# Reading a nanobody interface on a DUF3194 protein

The starting design is a 117-residue nanobody set against a strand edge and neighbouring helix of its target, a DUF3194 domain-containing protein from Methanothermobacter. All structures and outcomes here are computed predictions, plausible but untested by experiment.

Target sequence: MKKLTKEDSDKIAKLLSTTIEKFIFSKISKKEIRDIDITIVLDYEKGLDVDISIELIPYESSKIEPEIVKEAINLAYKELDQHIQHLDAPP

Starting nanobody: EVQLVESGGGLVQPGGSLRLSCAASGGTYDTDRMGWFRQAPGKEREFVAAINVYRGSTAYADSVKGRFTISADNSKNTAYLQMNSLKPEDTAVYYCAKLFRSRVVDWGQGTLVTVSS

In silico complex, binder last:
């Protein structure tokens, strides 16, 4: 199967990060969030293996619904599946 | 930040079954995997099973393959460990964990499983 180049991997990571940020800010005002820490790891040894974690860093007075992070990860995985064929790889 | 609460531990005879549950409270930090580890008295904590709760892929320690099944209901933030054909060697405190790849980022408090006649 075709192995993705480093350029392709960077494009995928940027696509997922952009998808996550757009979703989060569609639900939460920028006044509520100090930062978003997104970690995406892609590994191509035996097909594409992807892992995603997200941390929202709210301002101390902000209350953020926890389901938003889970929804963002789910959306990122859906976007990935639509972008790349045969995305399932075992851990 | 994220709290993990295990349940379902107890005393069971060899050959019996137990189902462990792990409920994760939501948080502003999340990862894509949940798993189970165990620690027998006097031994190091060891990996048992893990699942990517968004993709469904699983991994198992060799000592439990074919006997234990990990599953998840991501809509309930819950992972399960079905333990069948239990042996005395499975006696341990079982810990639920949140993982990123192979790294544990959060631990539960543990639930005791005792397999004894």
């Amino acid at each position: 199967m075709k192995k993705l180049t480093k350029e392709d991997s960077d494009k995928i990571a940027k696509l997922l990060s952009t998808t996550i940020e757009k979703f989060i800010f569609s639900k939460i005002s920028k006044k509520e969030i100090r930062d978003i820490d997104i970690t995406i790891v892609l590994d191509y040894e035996k097909g594409l293996d992807v892992d995603i974690s997200i941390e929202l860093i709210p301002y101390e007075s902000s209350k953020i619904e926890p389901e938003i992070v889970k929804e963002a990860i789910n959306l990122a995985y859906k976007e990935l599946d639509q972008h790349i064929q045969h995305l399932d790889a075992p851990p | 930040e994220v709290q993990l609460v295990e349940s379902g531990g107890g005393l069971v005879q060899p050959g019996g079954s137990l189902r462990l549950s792990c409920a994760a409270s939501g948080g502003t930090y999340d990862t894509d995997r949940m798993g189970w580890f165990r620690q027998a008295p006097g031994k190091e904590r060891e990996f048992v099973a893990a699942i990517n709760v968004y993709r469904g892929s699983t991994a198992y320690a060799d000592s439990v393959k074919g006997r234990f099944t990990i599953s998840a209901d991501n809509s309930k933030n819950t992972a399960y460990l079905q333990m069948n054909s239990l042996k005395p060697e499975d006696t341990a405190v079982y810990y639920c964990a949140k993982l990123f790849r192979s790294r544990v980022v959060d631990w539960g408090q543990g639930t005791l499983v005792t397999v004894s006649s």

Numbering runs sequentially along each chain, not by an antibody scheme. The binder's CDR1 loop pairs backbone to backbone with the target's strand at Ile54 and Leu56. CDR2 rests on the helix running through target Lys70 and Tyr77, while CDR3 covers the sheet around target Val41 and Asp51.

Each candidate carries substitutions in the binder and is compared with the reference, the best design so far.

## 1. What does F100N do in CDR3?

F100N weakens the modelled interaction. The binder's Phe100 lies across target Thr39, Val41, Asp51, Ile52 and Ser53, whereas asparagine offers only a hydrogen bond to Ser53. A small polar group probably cannot replace the ring's broad cover.

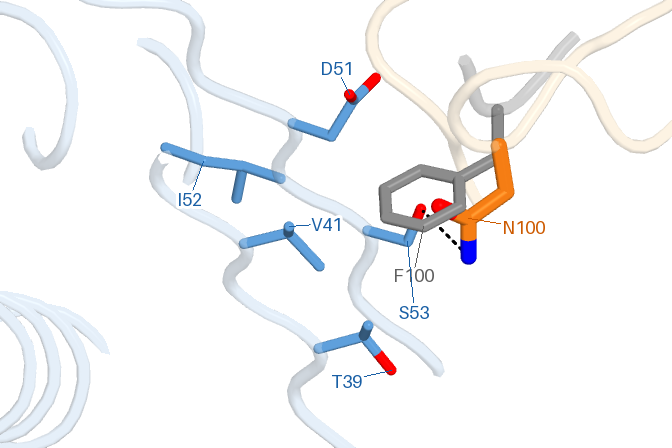
F100N beside target Thr39, Val41, Asp51, Ile52 and Ser53, with the old side chain gray, the new one orange and target residues blue. Each close-up shows one of several predicted models, with close polar atoms joined by dashes; the discussion ignores those that don't recur across predictions.

## 2. How does R55Q fare in CDR2?

With R55Q, the candidate ranks far lower. The binder's Arg55 rests against target Tyr77, but the glutamine variant cannot be placed reliably. Arginine's length or charge may matter, though no new contacts can be read.

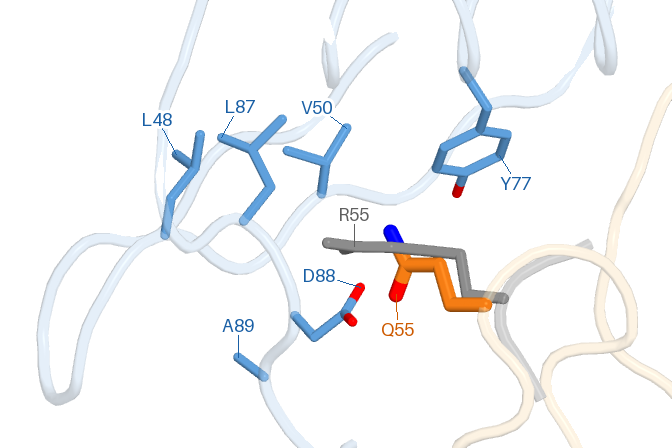
R55Q laid onto the reference pose, near target Leu48, Val50 and Tyr77.

## 3. What follows from Y54L in CDR2?

Y54L underperforms by a wide margin in silico. The binder's Tyr54 spreads over target Lys70, Ile73, Asn74 and Tyr77, and with leucine the binding position becomes uncertain. This stretch of helix may need a flat ring more than hydrophobicity alone.

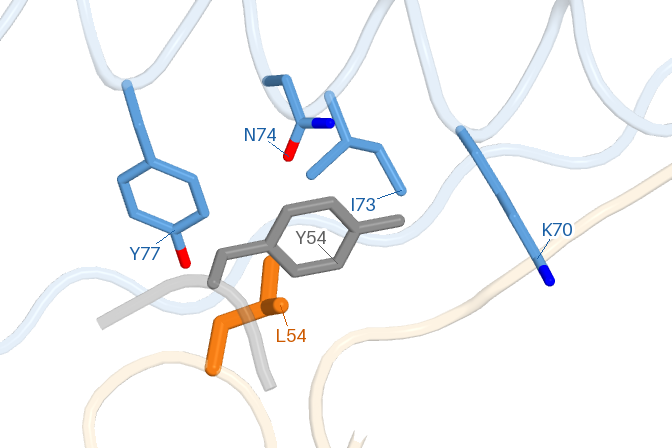
Y54L with target Lys70, Ile73, Asn74 and Tyr77.

## 4. How does R101Y affect CDR3?

The modelled interaction gets much weaker with R101Y. The binder's Arg101 touches target Val41 and forms salt bridges with Asp43 and Asp51. Tyrosine yields no dependable arrangement, perhaps because its rigid ring fits poorly here.

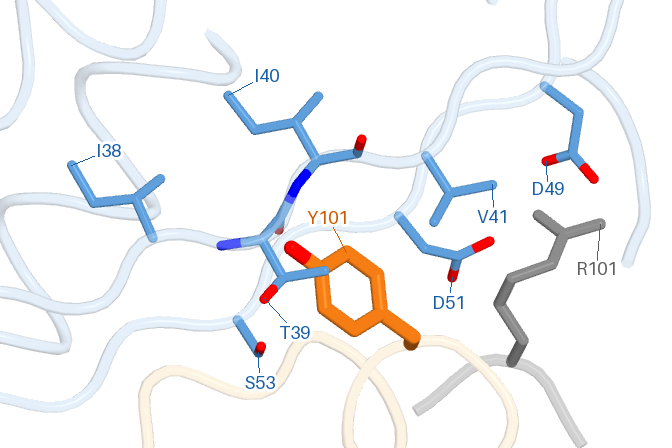
R101Y laid onto the reference pose, near target Val41, Asp49 and Asp51.

## 5. What about R101L?

R101L ranks lower. Leucine still touches target Val41 and Asp51, and its backbone hydrogen-bonds to Asp51, but the salt bridges at this position disappear. Hydrophobic bulk beside acidic residues may be a poor exchange.

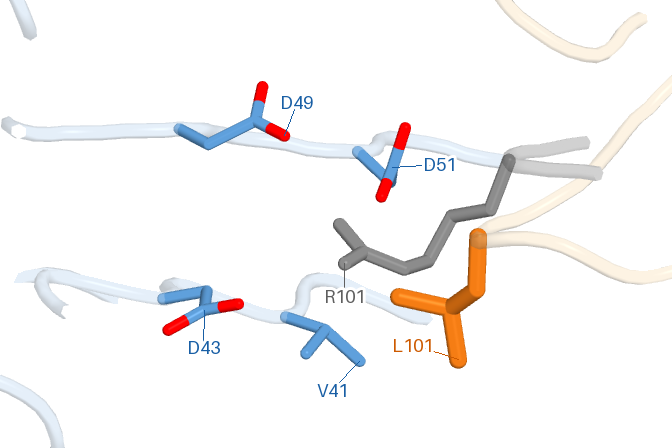
R101L with target Val41, Asp43, Asp49 and Asp51.

## 6. What do R55Y and R101S do together?

R55Y with R101S falls far below the reference, and no trustworthy pose emerges. The pair removes the arginines facing target Tyr77 and the acidic Asp43 and Asp51, so neither substitution can be blamed alone.

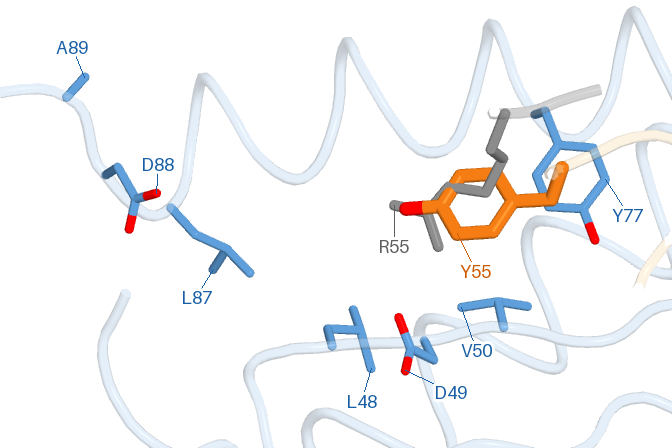
R55Y near target Asp49, Val50 and Tyr77.

## 7. What happens with R101A?

R101A leaves the ranking about level, so the starting design remains the reference. Alanine touches only target Val41, while binder Asp30 and Arg55 gain salt bridges to target Lys70 and Asp81. Arginine's charge thus seems dispensable at 101, and the trouble with leucine and tyrosine may lie in their bulk.

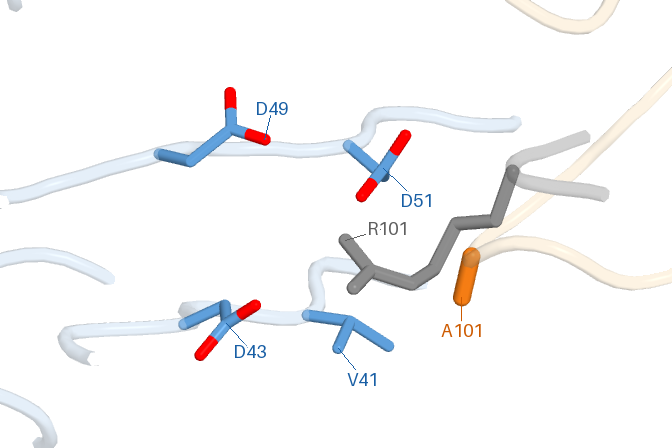
R101A with target Val41, Asp43, Asp49 and Asp51.

## 8. How do D32E and N52T combine?

D32E in CDR1 and N52T in CDR2 sharply weaken the modelled interaction. Binder Asp32 and Asn52 both hydrogen-bond to target Tyr77, and Asp32 also bonds to the backbone of target Ile52. Glutamate merely rests on Tyr77, and threonine makes no lasting contact. Losing this network is a likely cause, though each substitution's share is unknown.

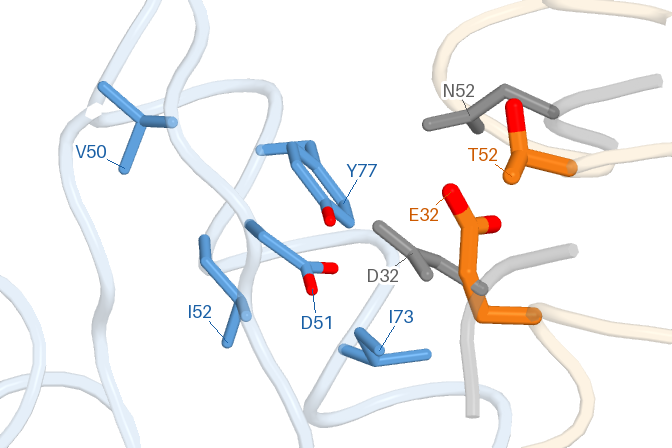
D32E and N52T with target Asp51, Ile52, Ile73 and Tyr77.

## 9. What comes of Y29W with F100W?

Y29W with F100W underperforms in silico. In CDR1, binder Trp29 keeps target Glu55 but loses Ile54. In CDR3, Trp100 keeps target Thr39, Val41 and Ser53 but loses Asp51 and Ile52. The larger rings reach less of the strand, and either could be responsible.

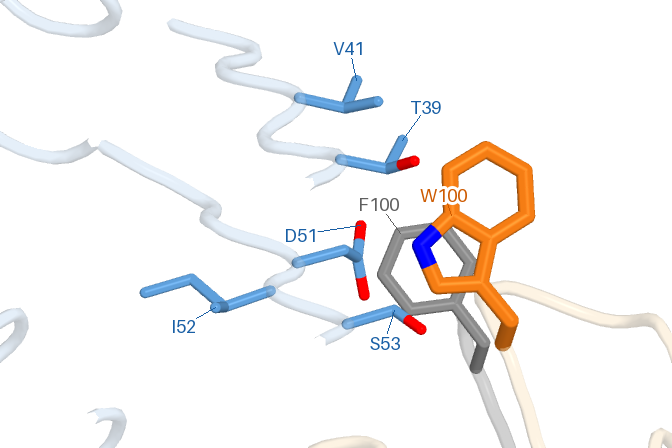
F100W with target Thr39, Val41, Asp51, Ile52 and Ser53.

## 10. What does D30Y do in CDR1?

D30Y strengthens the modelled interaction and becomes the reference. Tyrosine keeps aspartate's backbone pairing with target Ile54 and its contact with Val69, and also reaches Pro66. A ring plausibly suits this nonpolar patch better than a charge. Binder Arg55 gains a salt bridge to target Asp81, while Thr28 and Tyr29 give up some packing.

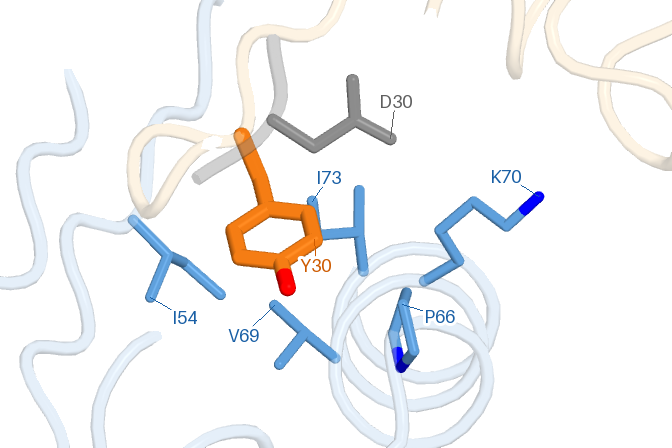
D30Y with target Ile54, Pro66, Val69, Lys70 and Ile73.

## 11. How does D32V fare in CDR1?

D32V outperforms the reference in silico and is carried forward with D30Y. The binder's Asp32 hydrogen-bonds to target Ile52 and Tyr77 but sits close to Asp51, another negative charge. Valine gives up those bonds and nestles against Asp51 and Ile73. Relief of the repulsion probably outweighs the loss.

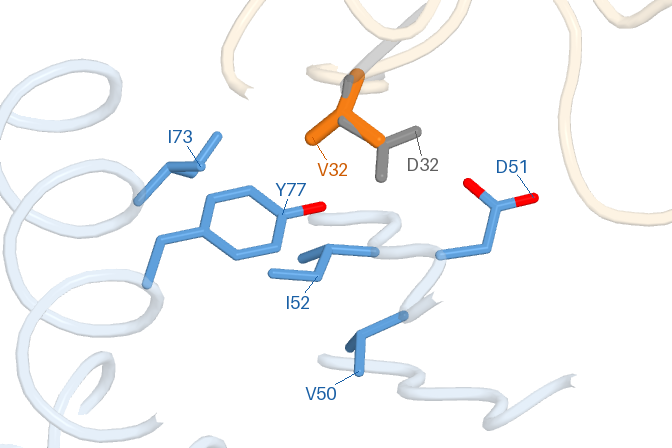
D32V with target Asp51, Ile52, Ile73 and Tyr77.

## 12. What is the effect of T28N with Y54F?

T28N with Y54F ranks about the same and is not kept. Binder Asn28 preserves the backbone pairing with target Leu56 and adds packing there. Phe54 covers the same helix residues as tyrosine, suggesting that the ring matters more than its hydroxyl.

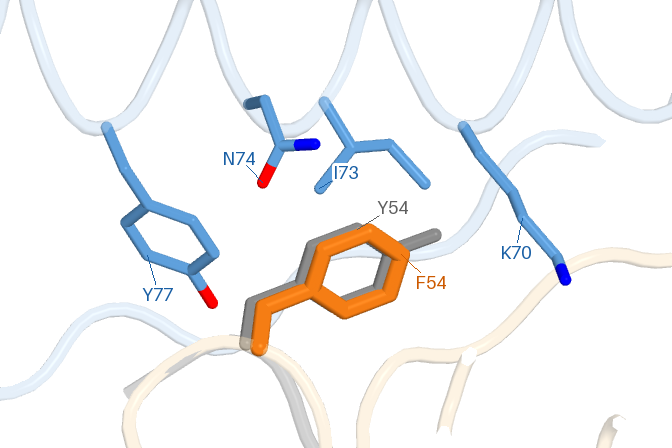
Y54F with target Lys70, Ile73, Asn74 and Tyr77.

## 13. How do Y29H and R101T work out?

Together, Y29H and R101T rank higher, and both enter the reference. Binder His29 still leans on target Glu55, but its hydrogen bond moves from Glu55 to Ser53. Thr101 retains the Val41 contact and backbone bond to Asp51 that arginine makes in the reference. Binder Arg55 also gains a salt bridge to target Asp49. The credit cannot be divided between the substitutions.

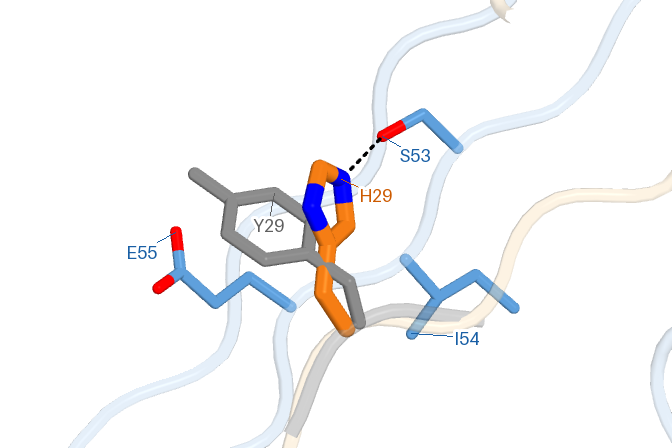
Y29H with target Ser53, Ile54 and Glu55.

## 14. What results from Y30M with R55A?

The modelled interaction becomes far weaker under Y30M with R55A, and the binder shifts position. Its Met30 trades target Pro66 for Ile73. Ala55 only grazes target Tyr77 and loses the salt bridges to Asp49 and Asp81. Given the R55Q result, losing arginine is a likely contributor, although methionine may add to the drop.

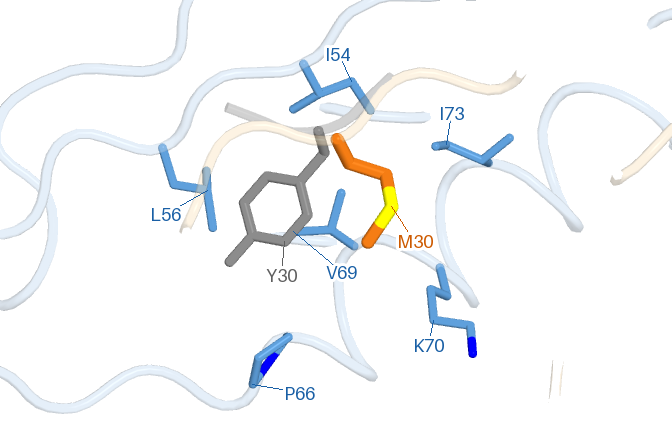
Y30M with target Ile54, Pro66, Val69 and Ile73.

## 15. What does V32N change?

V32N makes little difference to the ranking, so valine stays. Asparagine exchanges packing on target Ile73 for hydrogen bonds to Asp51, Tyr77 and the Ile52 backbone. Such different neutral residues performing alike supports the idea that aspartate's charge was the problem.

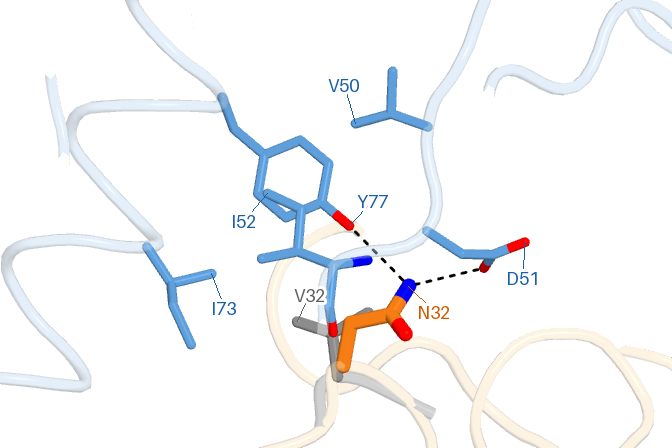
V32N with target Asp51, Ile52, Ile73 and Tyr77.

## 16. How does S57N fare in CDR2?

S57N performs on a par with the reference and is not adopted. The binder's Ser57 has no stable contact, and asparagine just brushes target Asp49, while binder Arg55 loses its salt bridge to that residue. Position 57 appears peripheral.

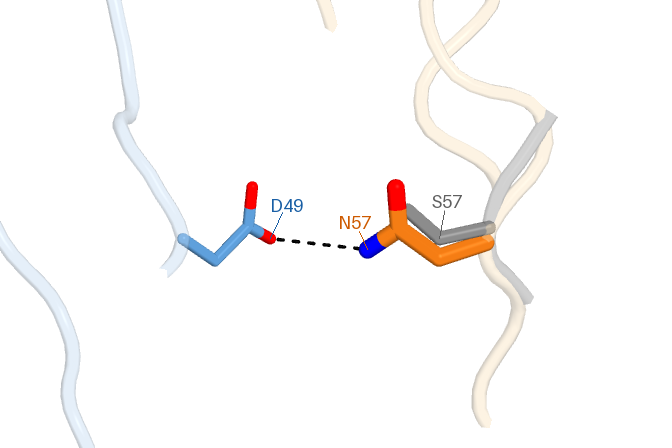
S57N beside target Asp49.

## 17. What happens with Y54D?

Y54D ranks far lower. Aspartate keeps only target Tyr77, leaving Lys70, Ile73 and Asn74, and binder Arg55 again loses target Asp49. A short, charged side chain seems unable to cover the helix as a ring does.

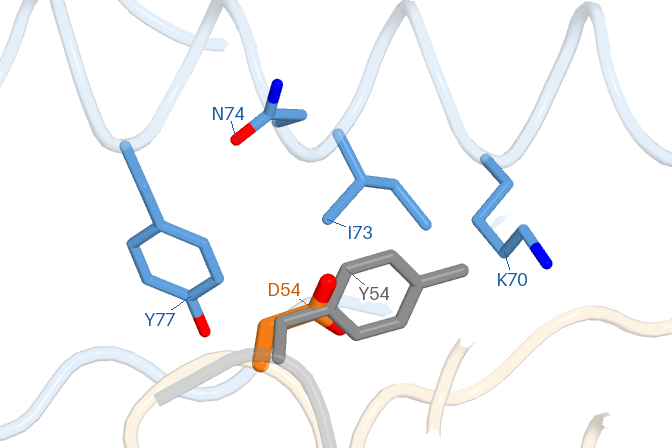
Y54D with target Lys70, Ile73, Asn74 and Tyr77.

## 18. What do Y30L and Y54W do together?

Y30L with Y54W underperforms in silico. Binder Leu30 trades target Pro66 for Lys70, while Trp54 keeps the helix contacts and adds a hydrogen bond to target Asn74. Losing Pro66, or the binder Arg55 salt bridge to target Asp49, may explain the decline, but neither substitution is tested alone.

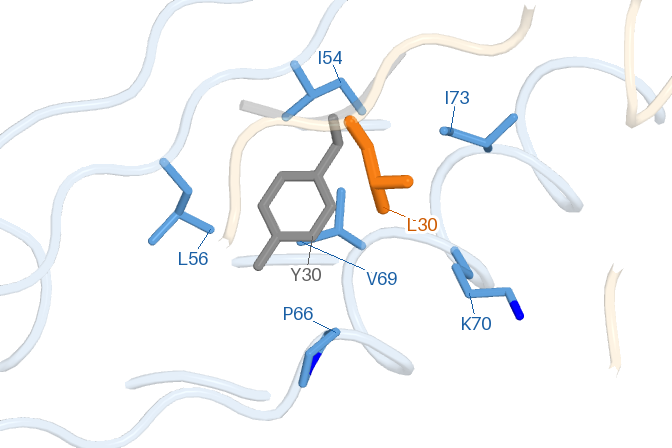
Y30L with target Ile54, Pro66, Val69 and Lys70.

## What does this target want from a binder?

The best design is candidate 13, carrying Y29H, D30Y, D32V and R101T. It ranks far above the start, with a confidently predicted interface.

Final nanobody: EVQLVESGGGLVQPGGSLRLSCAASGGTHYTVRMGWFRQAPGKEREFVAAINVYRGSTAYADSVKGRFTISADNSKNTAYLQMNSLKPEDTAVYYCAKLFTSRVVDWGQGTLVTVSS

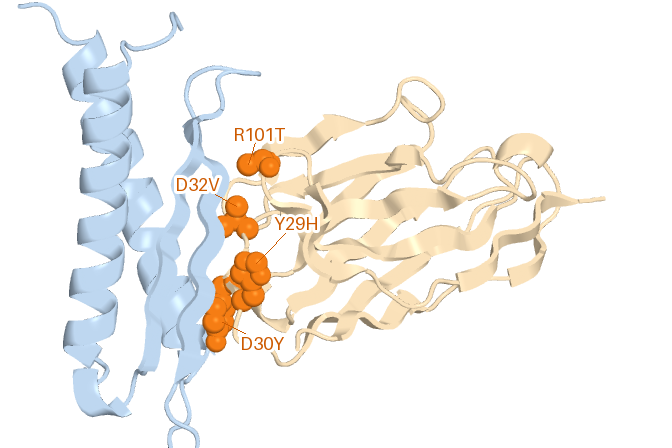
The final complex, with the target pale blue, the binder pale orange and side chains that differ from the start as orange spheres.

The predictions favor a CDR1 backbone paired with target Ile54 and Leu56, supported by aromatic rings in the binder: Tyr30 on target Pro66 and Val69, tyrosine or probably phenylalanine at 54 along the helix, and Phe100 across the sheet. They also favor binder Arg55, which rests on target Tyr77 and pairs with Asp49 and Asp81. Every candidate lacking it ranks far lower.

Near target Asp51, the predictions prefer a compact neutral residue at binder position 32, either valine or asparagine. Position 101 accepts a small side chain, with threonine favored in combination with His29. Binder Arg33 pairs with target Asp51 in both the starting and final designs but is never varied.

The changes to avoid, on these predictions, are a negative charge at binder position 32, leucine or tyrosine at 101, and the loss of Arg55 or of the rings at 54 and 100.